The target is selenoprotein F from Rhabditida.

Target sequence: MTSAAFQLFTVLLIFFQIPQPVLCGNKSLSQCRDAGFNSETLQCSSCNELPQFHLDQLVDDCNACCTPDESENQHEKYPLAHIEICECNLARFPQVQAFVKSDMVNQWGSHVKVRHVRGTLPTIKLKDVYGETQQTMNIEKWDTDTITEFLNAWIDY

Starting binder sequence: SMSEEEEERVKQEFKQAIEDVRETGIYTEEDRQRFKIMMIQLGLLSGLTGAIDRRARMLREEYLRDQ

Structure prediction before any mutation:
Amino acid sequence: MTSAAFQLFTVLLIFFQIPQPVLCGNKSLSQCRDAGFNSETLQCSSCNELPQFHLDQLVDDCNACCTPDESENQHEKYPLAHIEICECNLARFPQVQAFVKSDMVNQWGSHVKVRHVRGTLPTIKLKDVYGETQQTMNIEKWDTDTITEFLNAWIDY
Amino acid sequence: SMSEEEEERVKQEFKQAIEDVRETGIYTEEDRQRFKIMMIQLGLLSGLTGAIDRRARMLREEYLRDQ
Repeated sequence: MTSAAFQLFTVLLIFFQIPQPVLCGNKSLSQCRDAGFNSETLQCSSCNELPQFHLDQLVDDCNACCTPDESENQHEKYPLAHIEICECNLARFPQVQAFVKSDMVNQWGSHVKVRHVRGTLPTIKLKDVYGETQQTMNIEKWDTDTITEFLNAWIDY
Repeated sequence: SMSEEEEERVKQEFKQAIEDVRETGIYTEEDRQRFKIMMIQLGLLSGLTGAIDRRARMLREEYLRDQ
């Protein structure tokens, strides 16, 4: 009885230790960009999509460059995002500047607000209904399409 | 958004497009644009676009090497 229970426990531990990428983000951001990955928007779960397209060769590098996702609530959305910028440096980030200075930022109505924070680098903060920040993303290297896709994915509009 | 049947069709089309590059060594600018569209339709984030393009170029090179 103890031997059978031990073997069942061992098998359960193996099943519960699903082969997840153990080490995410092993490479620097520059190494990942040179390989063609955008680590700031690449979720580790997306690496599991590669084999169905016979792109298995990318899986190891994908897992080394991805951002860990939360398997639960990964698709839950937030009611509010603040895009924090400083006019003092915004010209250095032309894609972010184009986004916040155009009608692109208005696509989500009051759910997306631009905040002017002295000295900040371009940042998105995702907030809950109480206004508490739940996620913070540096966006200084993002283009307008990446910003749009991120907000479409994470804002409860 | 796409129905489940429509999504599966796009997945098979993309899989076949990758295999076509492997089999023929042809990867044109038109193919690159088609790959981007299919990745958008499948909800693959732009985080993979450059890596997949780079792999497709390598498949072309592997084909030429094996000829």

All structures and binding outcomes here are computer predictions, not measurements.

## Candidate 1: K15I

Lys15, in the binder's first helix, rests against target Phe53 and His54. Given K15I, the model expects essentially unaltered binding, so the starting design remains the running best. Isoleucine touches the same two rings, suggesting that hydrocarbon serves here with or without a charge. Elsewhere, binder Lys11 gains a hydrogen bond to target Gln52, while binder Glu19 and Arg22 each lose a contact with target His54.

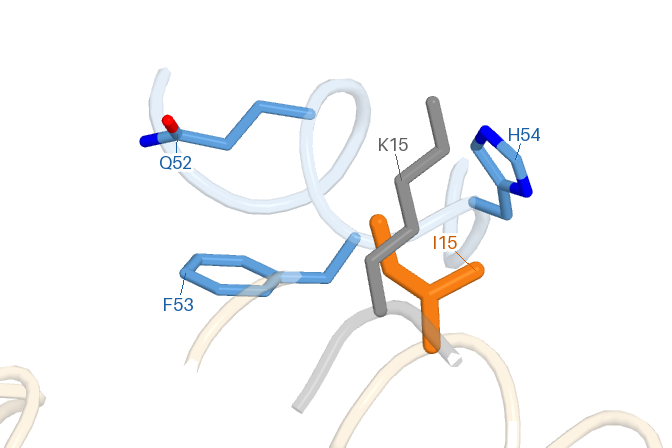
K15I beside target Gln52, Phe53 and His54, with the old side chain gray, the new one orange and target residues blue. Each close-up shows one of several predicted models, with close polar atoms joined by dashes; some don't hold up in repeat predictions, and the text doesn't count them.

## Candidate 2: G50L

Gly50, in the binder's third helix, only grazes target Gly36. The binder bearing G50L is predicted to engage the target far less tightly than the running best does. It has no reliable bound structure to inspect, but leucine's branched, nonpolar side chain may fit poorly beside this target loop.

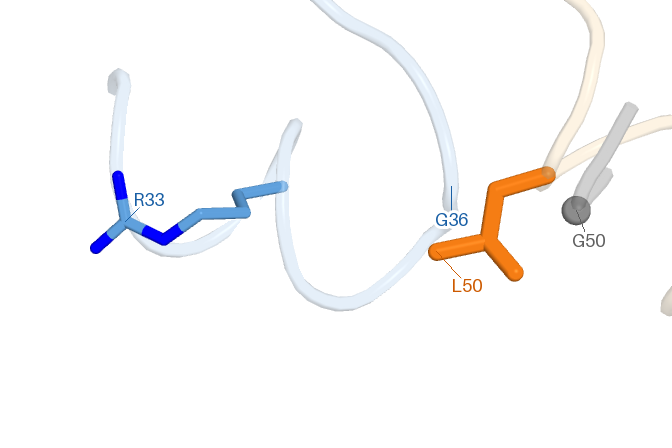
G50L with target Arg33 and Gly36.

## Candidate 3: L42Y, G47I and I52F

Binder Leu42, in the second helix, contacts target Phe53. In the third helix, Gly47 shares a backbone hydrogen bond with target Asn38, and Ile52 meets target Leu55. With L42Y, G47I and I52F in place, predicted binding falls sharply, and the binder's placement becomes uncertain. All three replacements add bulk, so crowding is plausible, though none can be blamed individually.

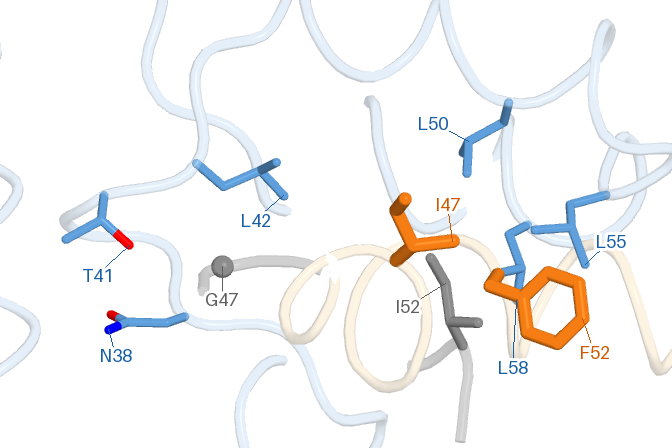
G47I and I52F overlaid on the earlier pose, near target Asn38, Leu42 and Leu55.

## Candidate 4: K15N, I18L and S46R

Binder Lys15 touches target Phe53 and His54, binder Ile18 lies against target Leu55, and binder Ser46 brushes target Thr41. When K15N, I18L and S46R are tried, binding drops, according to the model. The new contacts cannot be assigned with confidence. A short, polar asparagine may cover the target rings poorly, but either accompanying replacement could be responsible.

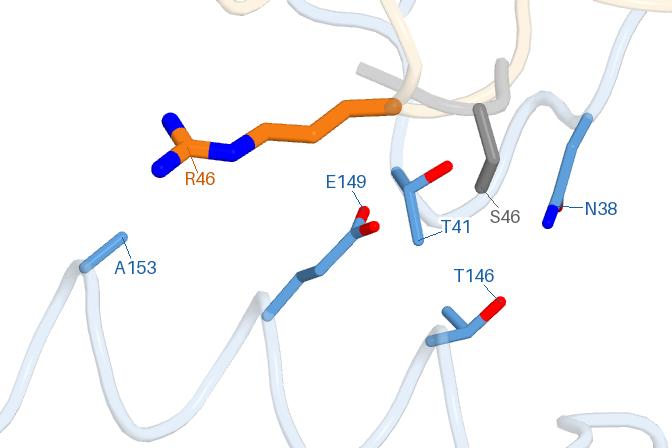
S46R overlaid on the earlier pose, near target Asn38, Thr41 and Glu149.

## Candidate 5: I18M, E19S and A51M

In the binder's first helix, Ile18 meets target Leu55 and Glu19 hydrogen-bonds to target His54. Binder Ala51 nestles against target Gly36 and Phe37, sharing a backbone hydrogen bond with the glycine. For the variant with I18M, E19S and A51M, computed affinity falls far below that of the running best. No dependable pose emerges. Methionine may be too large for alanine's close fit, although its effect is not isolated.

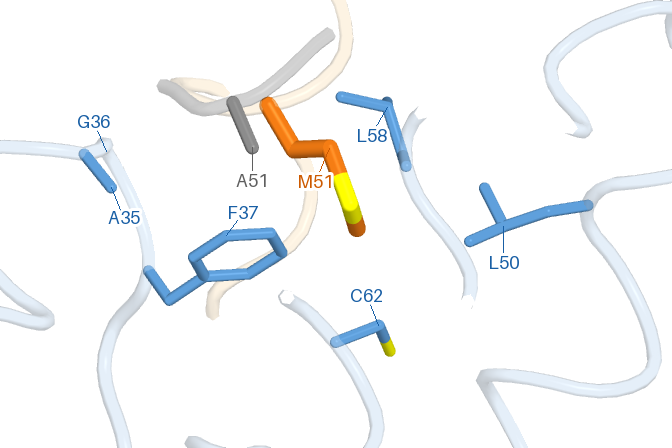
A51M overlaid on the earlier pose, near target Gly36, Phe37 and Leu58.

## Candidate 6: E19Q, S46T and G47T

Binder Glu19 hydrogen-bonds to target His54, binder Ser46 skims target Thr41, and binder Gly47 pairs with the backbone of target Asn38. The model flags E19Q, S46T and G47T together as a large loss of affinity, and it cannot place the binder reliably. As in candidate 3, a branched residue displaces Gly47 and may force the backbones apart, but both candidates carry other changes.

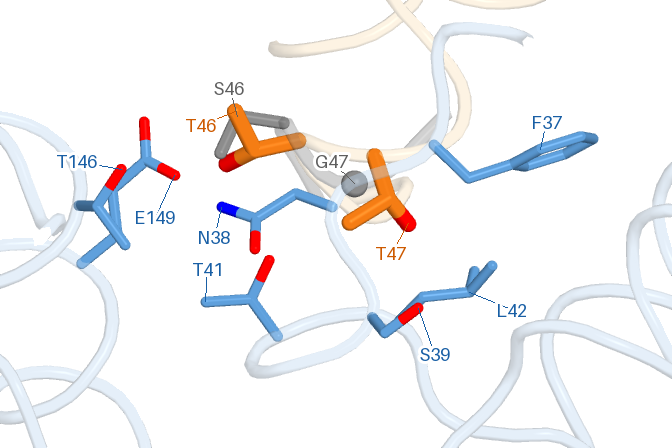
G47T and S46T overlaid on the earlier pose, near target Asn38 and Thr41.

## Candidate 7: L45M, G50D and R55N

Leu45, in a binder loop, has no steady partner. Binder Gly50 grazes target Gly36, and binder Arg55 lies along target Gln57 and Leu58. Given L45M, G50D and R55N, the model expects about the same binding, and the starting design stays.

Met45 now reaches target Trp154, Asp50 rests on target Gly36, and Asn55 keeps both neighbors while hydrogen-bonding to target Gln57. Binder Ile40 also meets target Trp142. More contacts thus need not mean better predicted binding. Position 50 apparently accepts something other than glycine, at least in this combination.

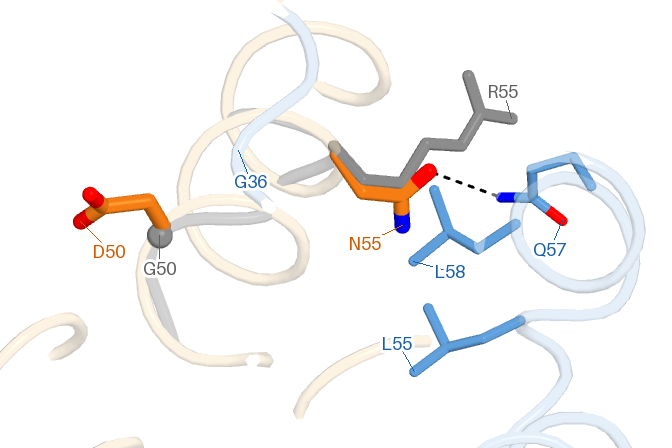
R55N and G50D near target Gly36, Gln57 and Leu58, with the old binder overlaid on the new pose.

## Candidate 8: F14S, I18S and R55K

Binder Phe14 and Ile18 cover target Phe53 and Leu55 respectively, while binder Arg55 contacts target Gln57 and Leu58. The binder bearing F14S, I18S and R55K is predicted to hold the target much less tightly than the running best does. Its pose is uncertain. The two small, polar serines probably leave nonpolar target surface uncovered, though the lysine may also contribute.

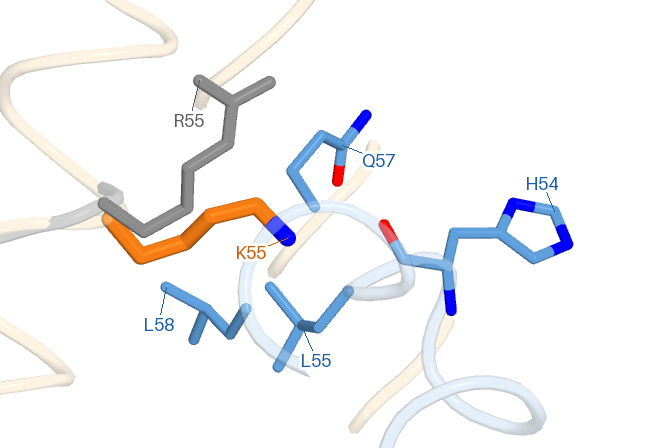
R55K overlaid on the earlier pose, near target Gln57 and Leu58.

## Candidate 9: L45D

Binder Leu45, in the loop before the third helix, makes no lasting contact with the target. With L45D in place, predicted binding rises greatly, and this candidate becomes the running best.

Asp45 sits against target Leu42 and Ser46 and hydrogen-bonds to both that serine and the backbone of target Gln43. Binder Arg22 loses its hydrogen bond to the backbone of target His54. A carboxylate accepts hydrogen bonds as leucine cannot, and far better than the methionine of candidate 7, so it probably turns an idle position into an anchor.

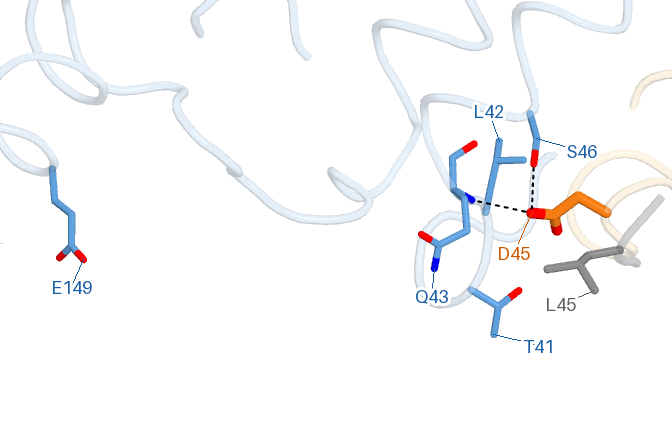
L45D with target Leu42, Gln43 and Ser46.

## Candidate 10: F14Y

Phe14, in the binder's first helix, presses against target Phe53. When F14Y is tried, binding drops steeply, according to the model, which finds no trustworthy pose. Tyrosine adds only a hydroxyl group, so the site may lack either room for it or a hydrogen-bond partner to offset its burial.

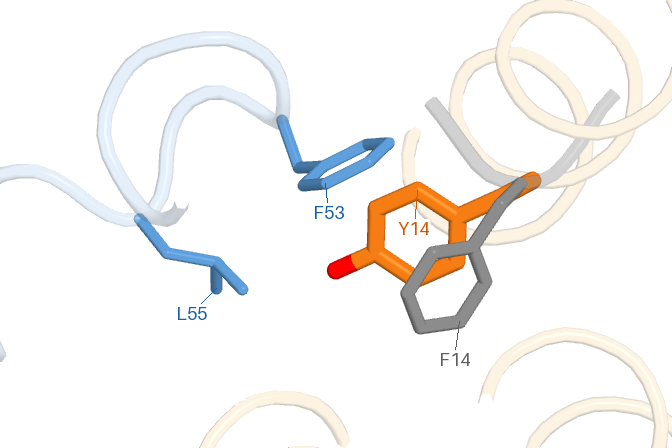
F14Y overlaid on the earlier pose, near target Phe53 and Leu55.

## Candidate 11: E7Y, K15I and L44I

Binder Glu7 has no steady partner, binder Lys15 touches target Phe53 and His54, and Leu44 in the binder's loop contacts target Glu49 and Phe53. For the variant with E7Y, K15I and L44I, predicted affinity rises relative to the running best. All three replacements are carried forward alongside L45D.

Tyr7 only brushes target Gln52 and Phe53, Ile15 keeps both rings, and Ile44 retains just target Phe53. Binder Leu48 gains a contact with target Leu50. A snugger nonpolar fit is plausible, but the credit cannot be divided, and K15I alone makes little difference in the starting design.

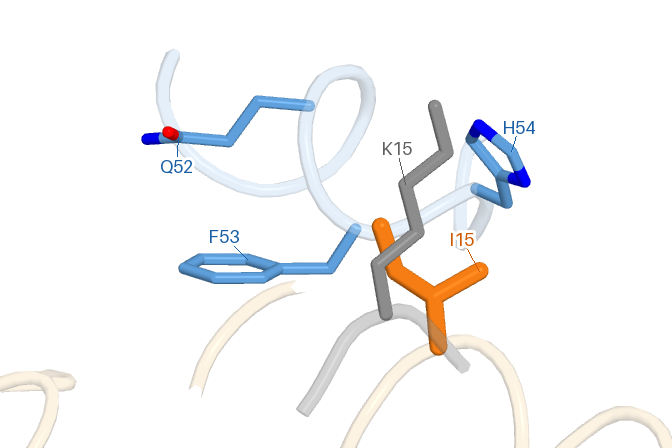
K15I with target Gln52, Phe53 and His54.

## Candidate 12: L48V

Leu48, in the binder's third helix, sits among target Phe37, Leu42 and Leu50. The model rates affinity with L48V as roughly unchanged, and leucine is kept. The shorter valine misses target Leu50, and binder Arg55 loses target Leu58. Valine still reaches target Phe37 and Leu42, which may be sufficient.

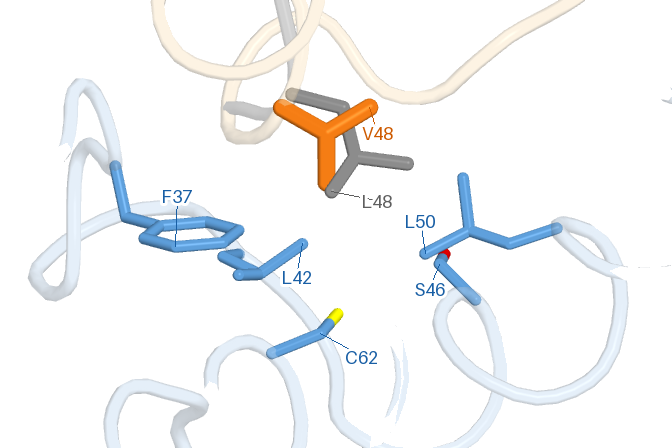
L48V with target Phe37, Leu42 and Leu50.

## Candidate 13: A51F

Binder Ala51 fits against target Gly36 and Phe37, with a backbone hydrogen bond to the former. Given A51F, the model expects greatly diminished binding.

The new ring touches target Ala35, Phe37, Leu42, Asp61 and Cys62, but the backbone bond is gone. Binder Asp45 loses target Leu42 and Gln43 and lies near the like charge of target Glu49, although it gains a backbone hydrogen bond there. Binder Lys11 also loses its hydrogen bond to target Gln52. The bulky ring seems to shift the binder off its anchors.

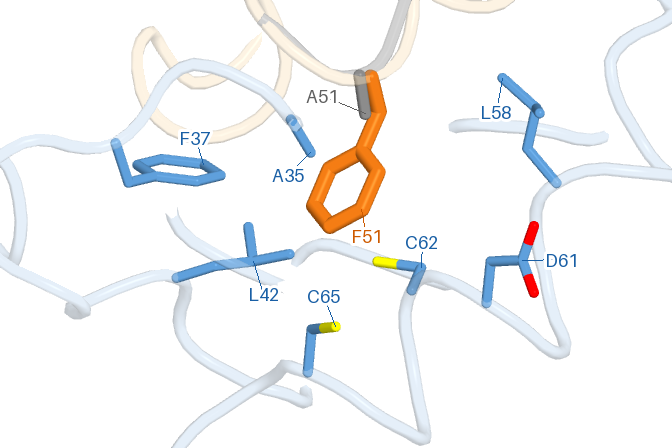
A51F near target Phe37, Asp61 and Cys62, with the old binder overlaid on the new pose.

## Candidate 14: L42W

Leu42, in the binder's second helix, leans on target Phe53. With L42W in place, modelled binding falls sharply. Tryptophan touches the same residue, so the contacts do not explain the loss. A large aromatic ring may be hard to accommodate here, which would also fit the tyrosine in candidate 3.

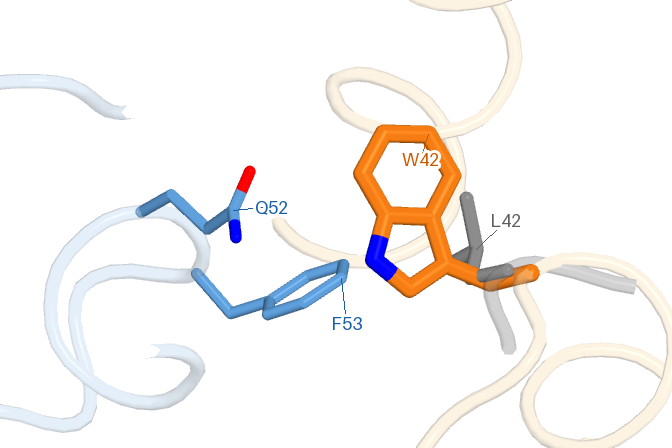
L42W near target Gln52 and Phe53, with the old binder overlaid on the new pose.

## Candidate 15: A17M, R54N and R55Y

Binder Ala17 has no regular target contact, binder Arg54 touches target Ala35, and binder Arg55 lies along target Gln57 and Leu58. When A17M, R54N and R55Y are tried, binding holds about steady in the model, and the running best stands.

Met17 likewise finds no partner. Asn54 hydrogen-bonds to the backbone of target Asp34 and Ala35, while Tyr55 covers target Leu55, Gln57 and Leu58 and hydrogen-bonds to the glutamine. Binder Phe14 also reaches target Leu55. These interactions may merely substitute for what the arginines provide.

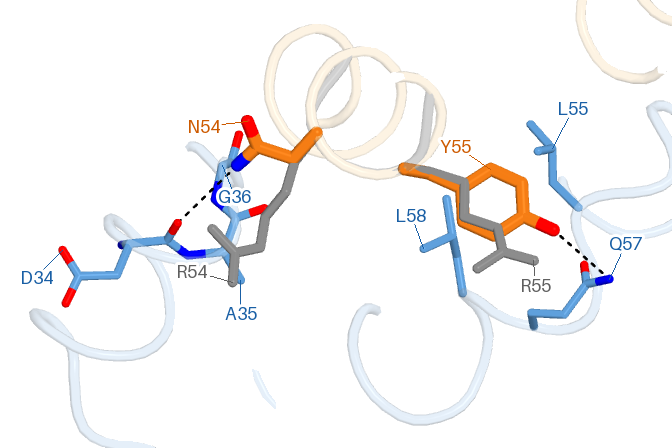
R55Y and R54N near target Asp34, Ala35 and Gln57, with the old binder overlaid on the new pose.

## Candidate 16: S46L

Ser46, at the start of the binder's third helix, lightly touches target Thr41. The binder bearing S46L is predicted to engage the target about as tightly as the running best does, so serine stays. Leu46 reaches target Phe150 and Trp154, and binder Ile40 meets target Trp142 and Phe150, while binder Arg55 loses target Leu58. As in candidate 7, reaching these aromatic residues appears to bring no net benefit.

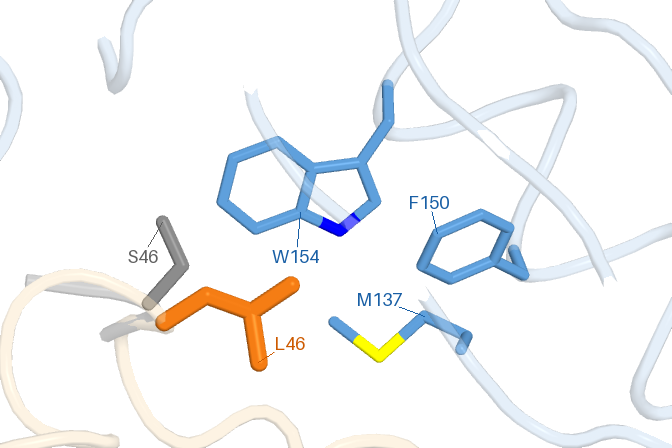
S46L near target Met137, Phe150 and Trp154, with the old binder overlaid on the new pose.

## Candidate 17: Y7M

Tyr7, in the binder's first helix, skims target Gln52 and Phe53. For the Y7M variant, computed affinity stays about level with the running best, and tyrosine is retained. Methionine makes no steady target contact, suggesting that the gain in candidate 11 does not depend on the tyrosine ring.

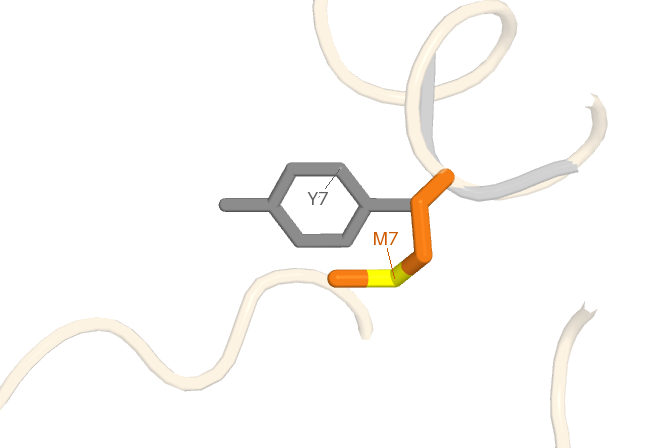
Y7M with the old binder overlaid on the new pose and no target residue near enough to draw.

## What the predictions favor

The best design overall is candidate 11, which carries E7Y, K15I, L44I and L45D. It has a confidently modelled interface and is predicted to bind far better than the starting design.

Final binder sequence: SMSEEEYERVKQEFIQAIEDVRETGIYTEEDRQRFKIMMIQLGIDSGLTGAIDRRARMLREEYLRDQ

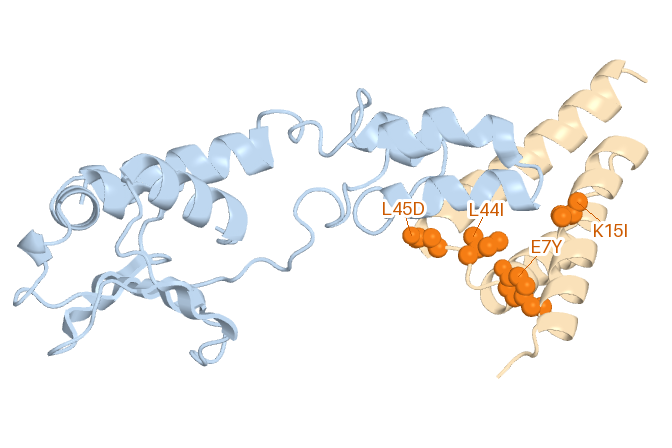
The whole final complex, with the target pale blue, the binder pale orange and side chains that differ from the start as orange spheres.

The predictions favor a nonpolar cradle for target Phe53, built from binder Phe14, Ile15, Leu42, Ile44 and the hydrocarbon stem of Lys11. Binder Ile18 and Ile52 extend this surface over target Leu55, and leucine or valine at binder position 48 covers target Phe37 and Leu42. The clearest single gain comes from aspartate at binder position 45, which hydrogen-bonds to target Ser46 and the backbone of Gln43. Small residues appear preferred at binder positions 47 and 51, where glycine and alanine make backbone hydrogen bonds to target Asn38 and Gly36.

On the binder, the predictions argue against tyrosine at 14, tryptophan at 42, leucine at 50 and phenylalanine at 51. With less certainty, because they occur only in combinations, they also disfavor branched residues at 47 and serines at 14 and 18. Binder positions 7, 46, 54 and 55 tolerate some variety, but the extra contacts offered at the last three bring no predicted gain.